# Side-chain changes in a minibinder against formate dehydrogenase

The target was formate dehydrogenase from Gammaproteobacteria.

Target sequence, possibly a single domain of the protein: MSHRTQNLIKMINQIADHTPLKDGDEKAAEVVAAHIQKFWAQPMRADIKHYLETDGSELNVLAAKAVRLL

Starting minibinder sequence: MSLIDRVYKAAEKAQSSGDAEDLRDFLYRLRDAANGKNSEIAKAIKKEANAFLNEIDEDRLQSLSSEEMEDKLTEAITFLDILDDDDD

Co-folded model of the target and the binder:
């Protein structure tokens, strides 16, 4: 796994960890996904999607849900 | 002292003081450090810092709870570590 992908995993896990769950998991996943679409360039989004398709084990549950919505 | 070292100093100050103004200063410095790099990760971190800084006015800044402060500090320190580890 590339050094860049390792850093992308840390970023999205942190974003997910600080997204409120009060409105349910699906809403929180939508918030994280919208955040990634707004702030991450396309190559970054492609890398994290590829990681989910091939492994995904280091993504927390909310982060993985969010990546599936990209 | 490097630009990154100064951002770590601002983070330490915000952690130890708990002051919202120190949090804002830390985020300004994180944004400036991210702006000095060309990587896509650095650009994303810059956008994160700008999103917070553009939304916060003085009244909102002074009304942040201790929990909100700690959450934002933890997130921003993680982004600082990633920026420091980033080779572009």
């Amino acid at each position: 796994m590339s050094h860049r992908t390792q850093n992308l995993i840390k970023m999205i896990n942190q974003i997910a960890d600080h997204t409120p769950l009060k409105d349910g998991d699906e809403k929180a996943a939508e918030v994280v996904a919208a955040h990634i679409q707004k702030f991450w360039a396309q190559p970054m989004r492609a890398d994290i999607k590829h990681y989910l398709e091939t492994d995904g084990s280091e993504l927390n549950v909310l982060a993985a849900k969010a990546v599936r919505l990209l | 002292m490097s630009l990154i070292d100064r951002v770590y100093k601002a983070a330490e100050k915000a952690q130890s003081s708990g002051d919202a103004e120190d949090l804002r200063d830390f985020l300004y410095r994180l944004r400036d450090a991210a702006n000095g790099k060309n990587s896509e990760i650095a650009k994303a971190i810059k956008k994160e810092a700008n999103a917070f800084l553009n939304e916060i006015d003085e009244d909102r800044l002074q009304s942040l709870s201790s929990e909100e402060m700690e959450d934002k500090l933890t997130e921003a320190i993680t982004f600082l570590d990633i920026l420091d580890d980033d080779d572009d």

All structures and binding effects described here were computed, and none is an experimental finding.

## Step 1: Lys47Met/Glu48Met/Asp85Ser

Introduced into the starting binder, Lys47Met/Glu48Met/Asp85Ser was a large setback for predicted binding. Binder Lys47 and Glu48, in helix 3, had rested against target Phe39, with Glu48 also hydrogen-bonded to target His35. In helix 5, binder Asp85 had formed hydrogen bonds to target His3 and Asn7. The variant could not be placed reliably on the target. Loss of polar anchors was a plausible cause, although no single change could be blamed.

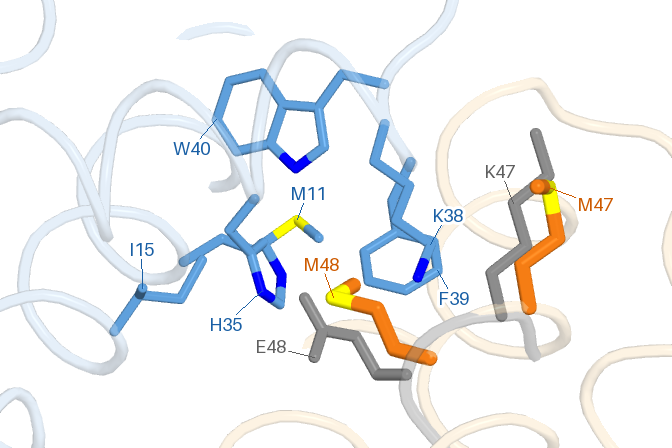
Glu48Met and Lys47Met near target His35 and Phe39, with old side chains in gray, new ones in orange and target residues in blue. Each close-up shows one of several predicted models, with close polar atoms joined by dashes; the description keeps to bonds found in a majority of the models.

## Step 2: Glu40Asp/Ile82Leu/Asp85Ser

The computed verdict on Glu40Asp/Ile82Leu/Asp85Ser was greatly reduced binding relative to the starting design. Binder Glu40, in helix 3, had lain against target Ala41 and Met44, and binder Ile82, in helix 5, against target Asn7, Lys10 and Met11. No dependable complex emerged. Because Asp85Ser was shared with the first step, the aspartate's hydrogen bonds may have been important, but neither step isolated that change.

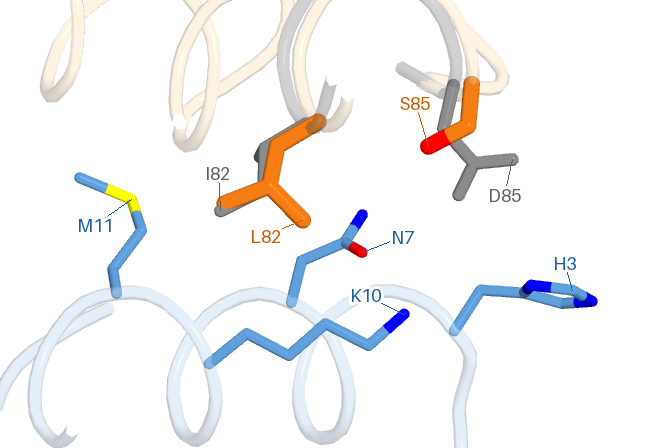
Ile82Leu and Asp85Ser beside target His3, Asn7, Lys10 and Met11.

## Step 3: Ala44Gln/Ala51Val/Asp71Glu

Following Ala44Gln/Ala51Val/Asp71Glu, the binder was predicted to bind far more weakly. Its helix 3 residues Ala44 and Ala51 had touched target Met44 and Phe39, respectively, while its Asp71, in helix 5, had met target His18. Every replacement was larger than the original, which suggested crowding, but the variant's position on the target was too uncertain to confirm this.

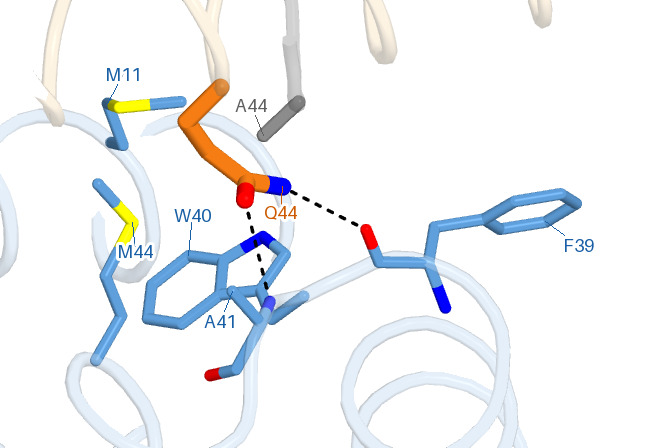
Ala44Gln with target Phe39, Trp40, Ala41 and Met44.

## Step 4: Glu40Val

The Glu40Val variant probably bound less strongly than the starting design, according to the prediction. Valine preserved the contacts with target Ala41 and Met44, and both it and binder Ile41 now touched target Arg4. The added packing brought no net benefit, perhaps because an acidic side chain suited the neighbourhood of a positively charged arginine better than a hydrophobic one did.

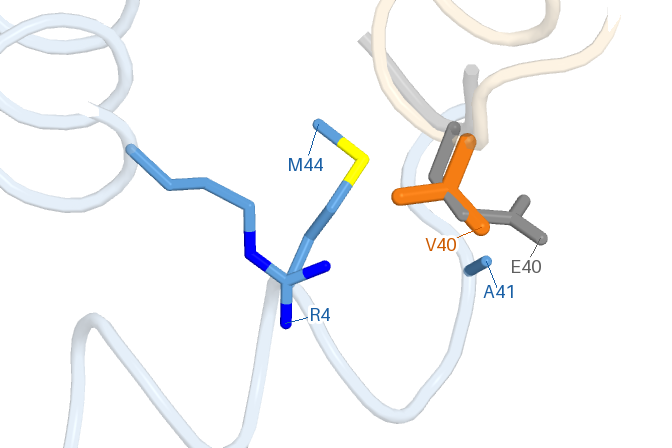
Glu40Val beside target Arg4, Ala41 and Met44.

## Step 5: Ala44Phe

Against the target, Ala44Phe made for a much worse predicted binder. The alanine's methyl group had sat against target Met44, whereas the phenylalanine variant had no convincing bound arrangement. Since this change was made alone, it suggested that binder position 44 lacked room for an aromatic ring.

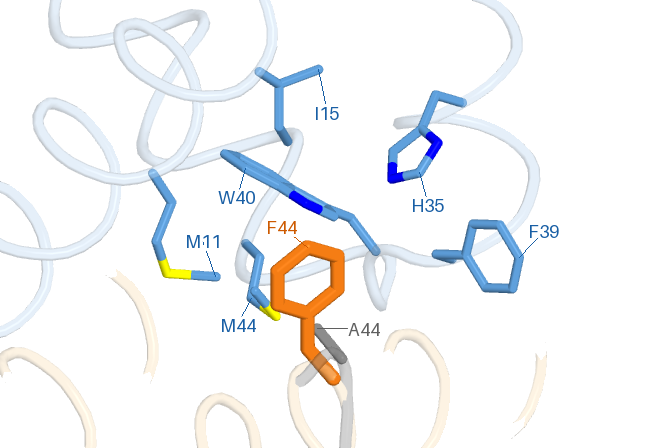
Ala44Phe among target Met11, Phe39, Trp40 and Met44.

## Step 6: Glu40Met

Introduced into the starting binder, Glu40Met was a severe setback for modelled binding. Methionine might have been expected to suit the glutamate's nonpolar partners, target Ala41 and Met44, yet no reliable complex was obtained. Together with the valine result, this pointed to a preference for negative charge at binder position 40.

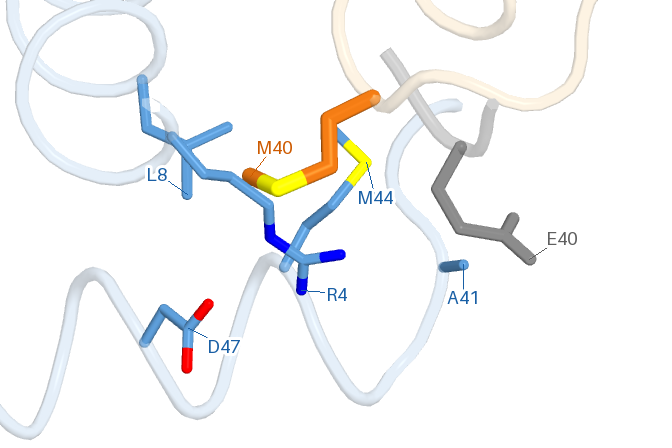
Glu40Met, superimposed on the earlier design's pose, with target Arg4, Ala41, Met44 and Asp47.

## Step 7: Ile41Val

The predicted verdict on Ile41Val was sharply reduced binding. Binder Ile41, in helix 3, had nestled against target Leu8 and Met11, but valine, one carbon smaller, only grazed these residues and their neighbours. Binder Glu40 also lost contact with target Ala41, and binder Asp85 lost its hydrogen bond to target Asn7. The isoleucine's reach appeared necessary to cover this hydrophobic patch.

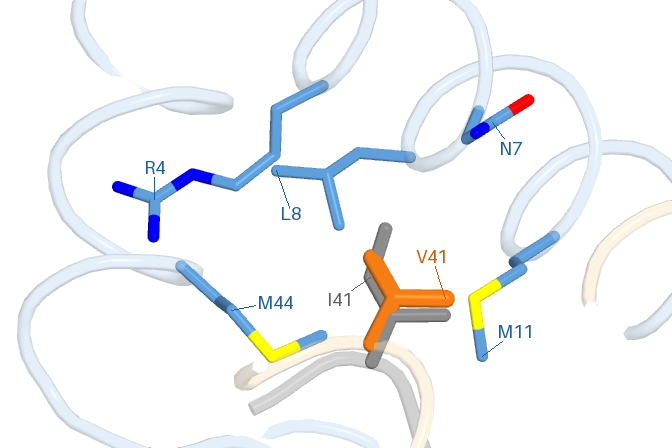
Ile41Val with target Arg4, Asn7, Leu8, Met11 and Met44.

## Step 8: Glu48Phe/Thr74Glu/Ile82Asp

Following Glu48Phe/Thr74Glu/Ile82Asp, the binder was expected to bind far more weakly, and its placement became uncertain. Phenylalanine could not reproduce the hydrogen bond from binder Glu48 to target His35, and aspartate put a charge where binder Ile82 had met the nonpolar target Met11. Binder Thr74, in helix 5, had only brushed target Gln14 and His18. Any of these changes could have contributed.

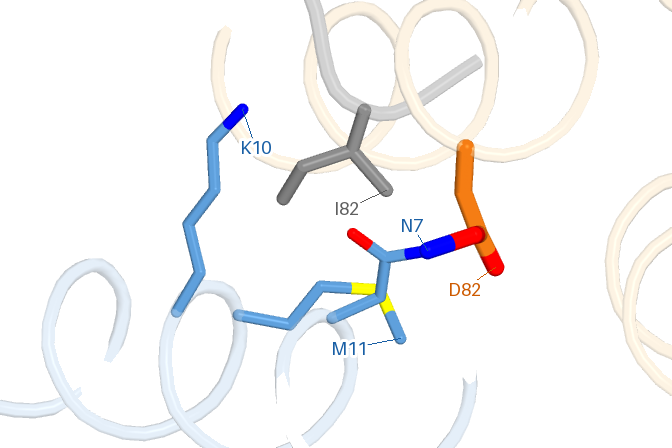
Ile82Asp beside target Asn7, Lys10 and Met11.

## Step 9: Thr78Gln

In the prediction, the Thr78Gln variant probably bound much less strongly. Binder Thr78, in helix 5, had both leaned on target Gln14 and hydrogen-bonded to it. Glutamine can also form hydrogen bonds, but its longer, more flexible side chain may have overshot a partner that threonine reached directly. There was no trustworthy structure of the complex against which to check this.

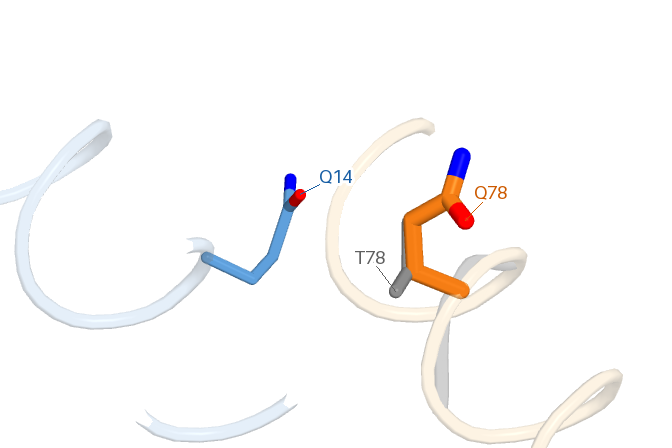
Thr78Gln, superimposed on the earlier design's pose, beside target Gln14.

## Step 10: Ile41Leu

Against the target, Ile41Leu made for a worse modelled binder, so the starting sequence remained the best design so far. Leucine retained target Leu8 but exchanged target Met11 for Asn7. Binder Ile45 took up contact with that methionine, while binder Glu75 parted from target Gln14. As leucine and isoleucine are isomers, shape seemed to matter at position 41 as well as size.

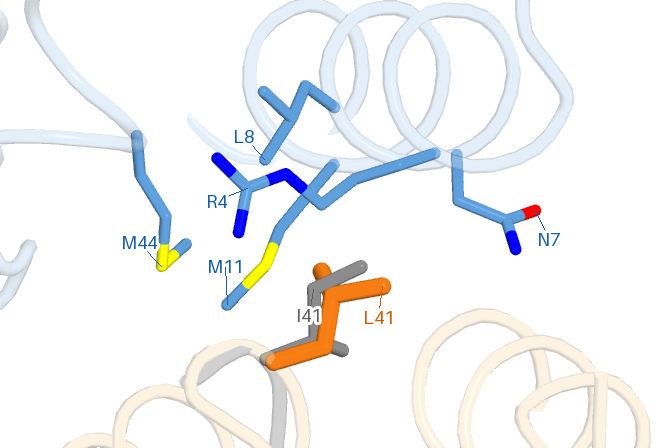
Ile41Leu with target Asn7, Leu8 and Met11.

## Step 11: Ile82Val

Introduced into the starting binder, Ile82Val was a large improvement for predicted binding, and the variant became the best design so far. Valine touched the same target residues as isoleucine, namely Asn7, Lys10 and Met11, so the contacts did not explain the gain. One possibility was that a smaller side chain, still nonpolar and β-branched, let helix 5 settle more comfortably against the target.

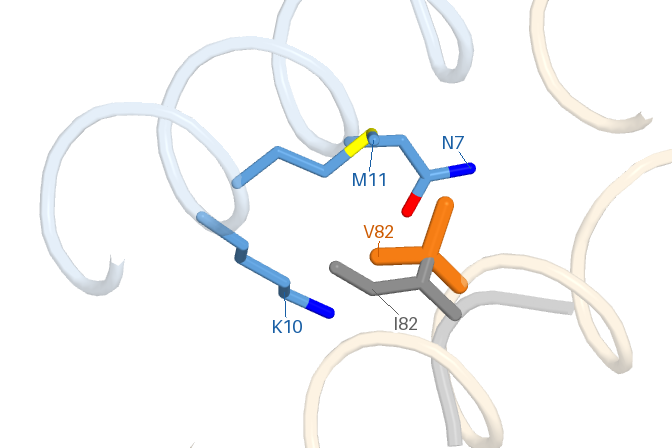
Ile82Val beside target Asn7, Lys10 and Met11.

## Step 12: Glu40Asp

The computed verdict on Glu40Asp was improved binding over the Val82 design, and both changes were carried forward. In that design, binder Glu40 had formed a salt bridge with target Arg4 and touched target Ala41, Pro43 and Met44. Aspartate kept the salt bridge and the Met44 contact while giving up the others. The shorter acid may have held the same charge pair with less flexibility. Its benefit here also showed that a useful change could be part of an unsuccessful combination, as in step 2.

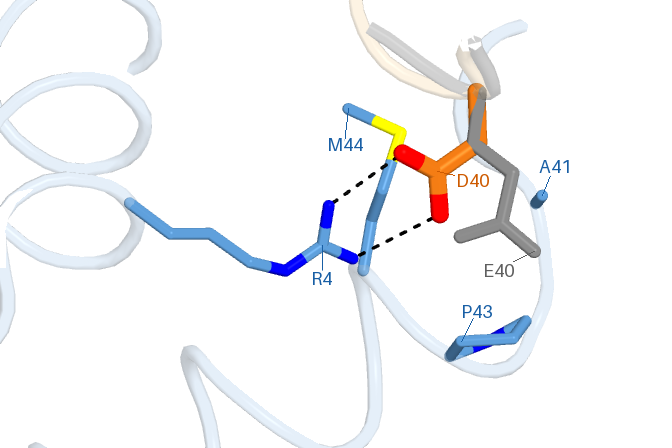
Glu40Asp with target Arg4, Ala41, Pro43 and Met44.

## Step 13: Glu48Gln

Following Glu48Gln, the binder was predicted to bind more weakly than the best design so far. Glutamine maintained the hydrogen bond to target His35 and the packing against His35 and Phe39, leaving no lost contact to account for the decline. Because the amide is close to the carboxylate in size, the negative charge was the likeliest advantage of glutamate, possibly through a stronger interaction with the histidine.

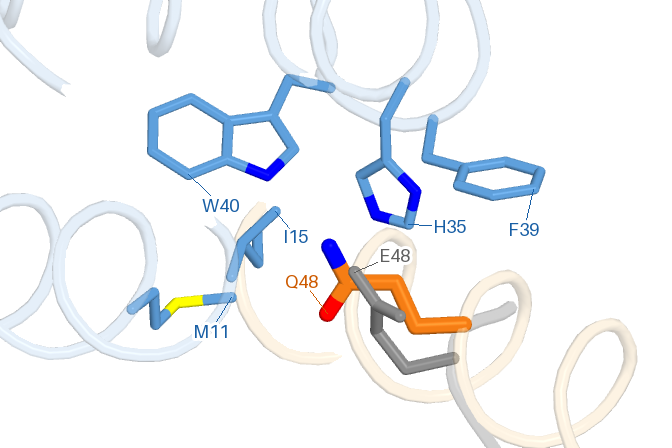
Glu48Gln near target His35, Phe39 and Trp40.

## Step 14: Phe79Leu/Val82Leu/Asp85Glu

The Phe79Leu/Val82Leu/Asp85Glu variant probably bound far less strongly, as modelled, and it sat differently on the target. In binder helix 5, Leu79 kept the phenylalanine's contact with target Met11 but no longer reached Ile15. Binder Leu82 left target Lys10 and gained Arg4 and Leu8. Binder Glu85 touched target His3 and bonded to the backbone of Arg4, in place of the aspartate's hydrogen bonds to His3 and Asn7.

The rearrangement extended to helix 3. Despite some new packing there, binder Asp40 lost its salt bridge and its contact with target Met44, and binder Ile41 lost target Leu8. The longer side chains at positions 82 and 85 may have displaced the binder, although their effects could not be separated from removal of the aromatic ring.

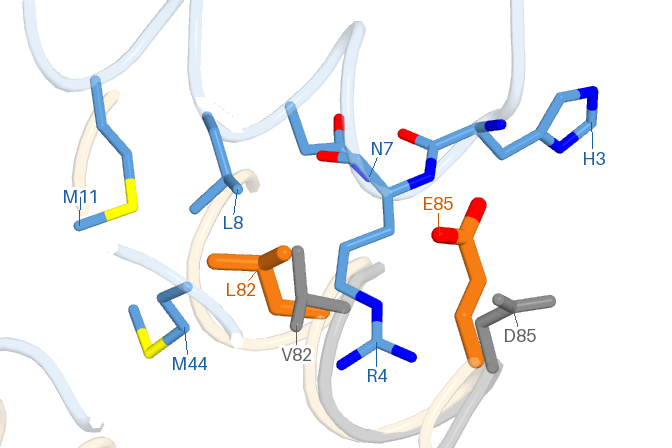
Val82Leu and Asp85Glu near target His3, Arg4, Asn7, Leu8 and Met11, with the old binder superimposed on the new pose.

## Step 15: Thr74Lys

Against the target, Thr74Lys made for a far worse predicted binder. Both side chains only skimmed target Gln14, so local contacts offered no explanation. Elsewhere, binder Ile41 exchanged target Leu8 for Met44, binder Ile45 lost target Met11, and binder Thr78 gained a hydrogen bond to target Gln14. Added positive charge may have been unfavorable near the target helix bearing Arg4 and Lys10, but this remained conjecture.

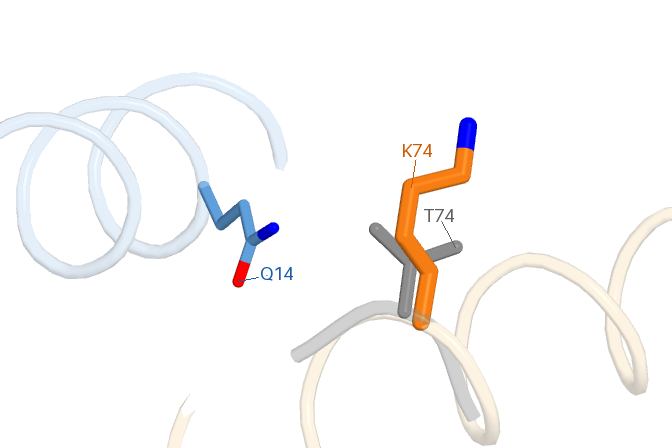
Thr74Lys beside target Gln14, with the old binder superimposed on the new pose.

## Step 16: Asp5Glu/Asp71Ser/Glu75Ile

Introduced into the best design so far, Asp5Glu/Asp71Ser/Glu75Ile was an improvement for computed binding, and all three changes were retained. In helix 5, binder Glu75 had touched target His18, whereas isoleucine lay against both Gln14 and His18. Binder Ser71 stayed against that histidine but lacked the backbone hydrogen bond made by Asp71. Binder Thr74 now also packed against target Gln14 and His18, while binder Val82 lost target Lys10.

Binder position 5, in helix 1, made no persistent target contact with either side chain. Closer packing around target Gln14 and His18 was therefore a reasonable explanation, though no individual change could be credited.

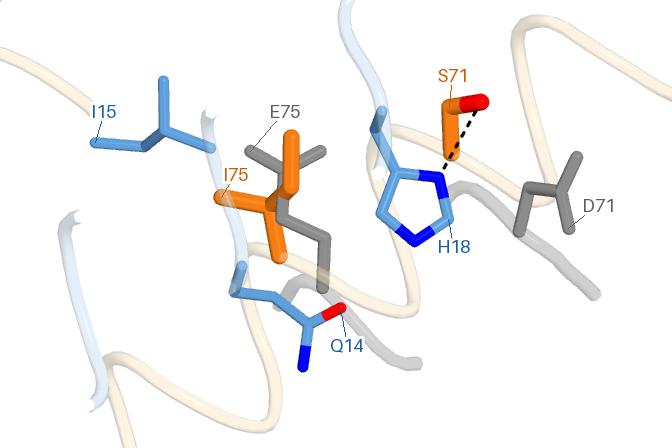
Glu75Ile and Asp71Ser with target Gln14, Ile15 and His18.

## Step 17: Ala44Thr

The predicted verdict on Ala44Thr was essentially unchanged binding, and the change was not kept. Threonine preserved the contact with target Met44, reached target Phe39 and Trp40, and hydrogen-bonded to the Phe39 backbone, as binder Lys47 now did too. Binder Ile45, however, lost target Met11, which may have offset these gains. Position 44 thus seemed to accept a modest enlargement, unlike the phenylalanine tried earlier.

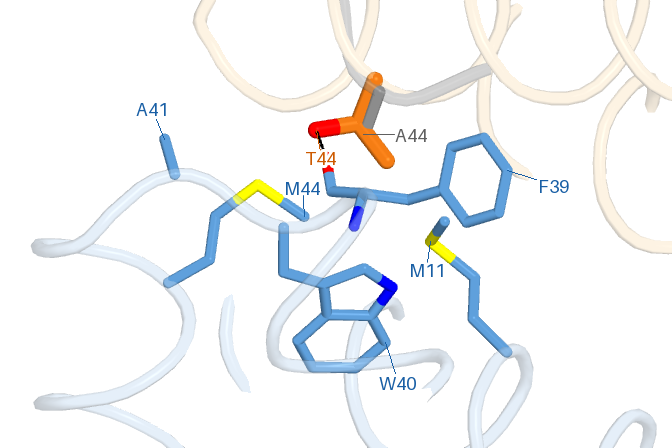
Ala44Thr among target Met11, Phe39, Trp40 and Met44.

## The resulting design: Asp5Glu/Glu40Asp/Asp71Ser/Glu75Ile/Ile82Val

The best design overall was that of step 16, which also carried Ile82Val and Glu40Asp. It was predicted to bind far better than the starting design, and its interface was modelled with confidence.

Final sequence: MSLIERVYKAAEKAQSSGDAEDLRDFLYRLRDAANGKNSDIAKAIKKEANAFLNEIDEDRLQSLSSEEMESKLTIAITFLDVLDDDDD

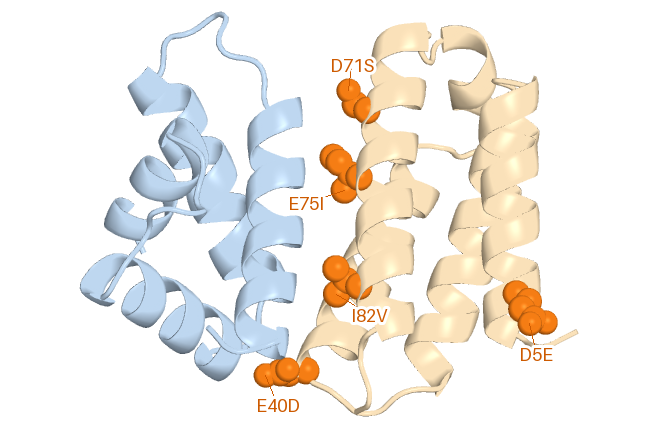
The whole final complex, with the target in pale blue, the binder in pale orange and the side chains that differ from the start as orange spheres.

## What the predictions favored

The predictions favored an interface carried by binder helices 3 and 5, with a closely fitted hydrophobic centre. Binder Ile41 covered target Leu8 and Met44, and was preferred to both valine and leucine. Binder Ile45, Phe79 and Val82 gathered around target Met11, with valine much preferred to isoleucine at position 82. Position 44 suited a small residue, alanine or threonine, against target Met44. Binder Lys47 and Ala51 lay against target Phe39, although neither was changed alone.

Around this centre, the favored polar residues were an acid at binder position 40, preferably aspartate, for target Arg4, glutamate at 48 for target His35, and threonine at 78 for target Gln14. Support for binder Asp85, opposite target His3 and Asn7, came only from combined changes, as did support for the uncharged binder Ser71 and Ile75 near target His18.

The predictions disfavored hydrophobic replacements at binder position 40, aromatic bulk at 44, loss of charge at 48, lysine at 74 and glutamine at 78. Combinations containing leucine or aspartate at 82 also fared poorly. Additional contacts did not reliably improve predicted binding, which appeared to depend more on matching the size, branching and charge of each side chain to its site.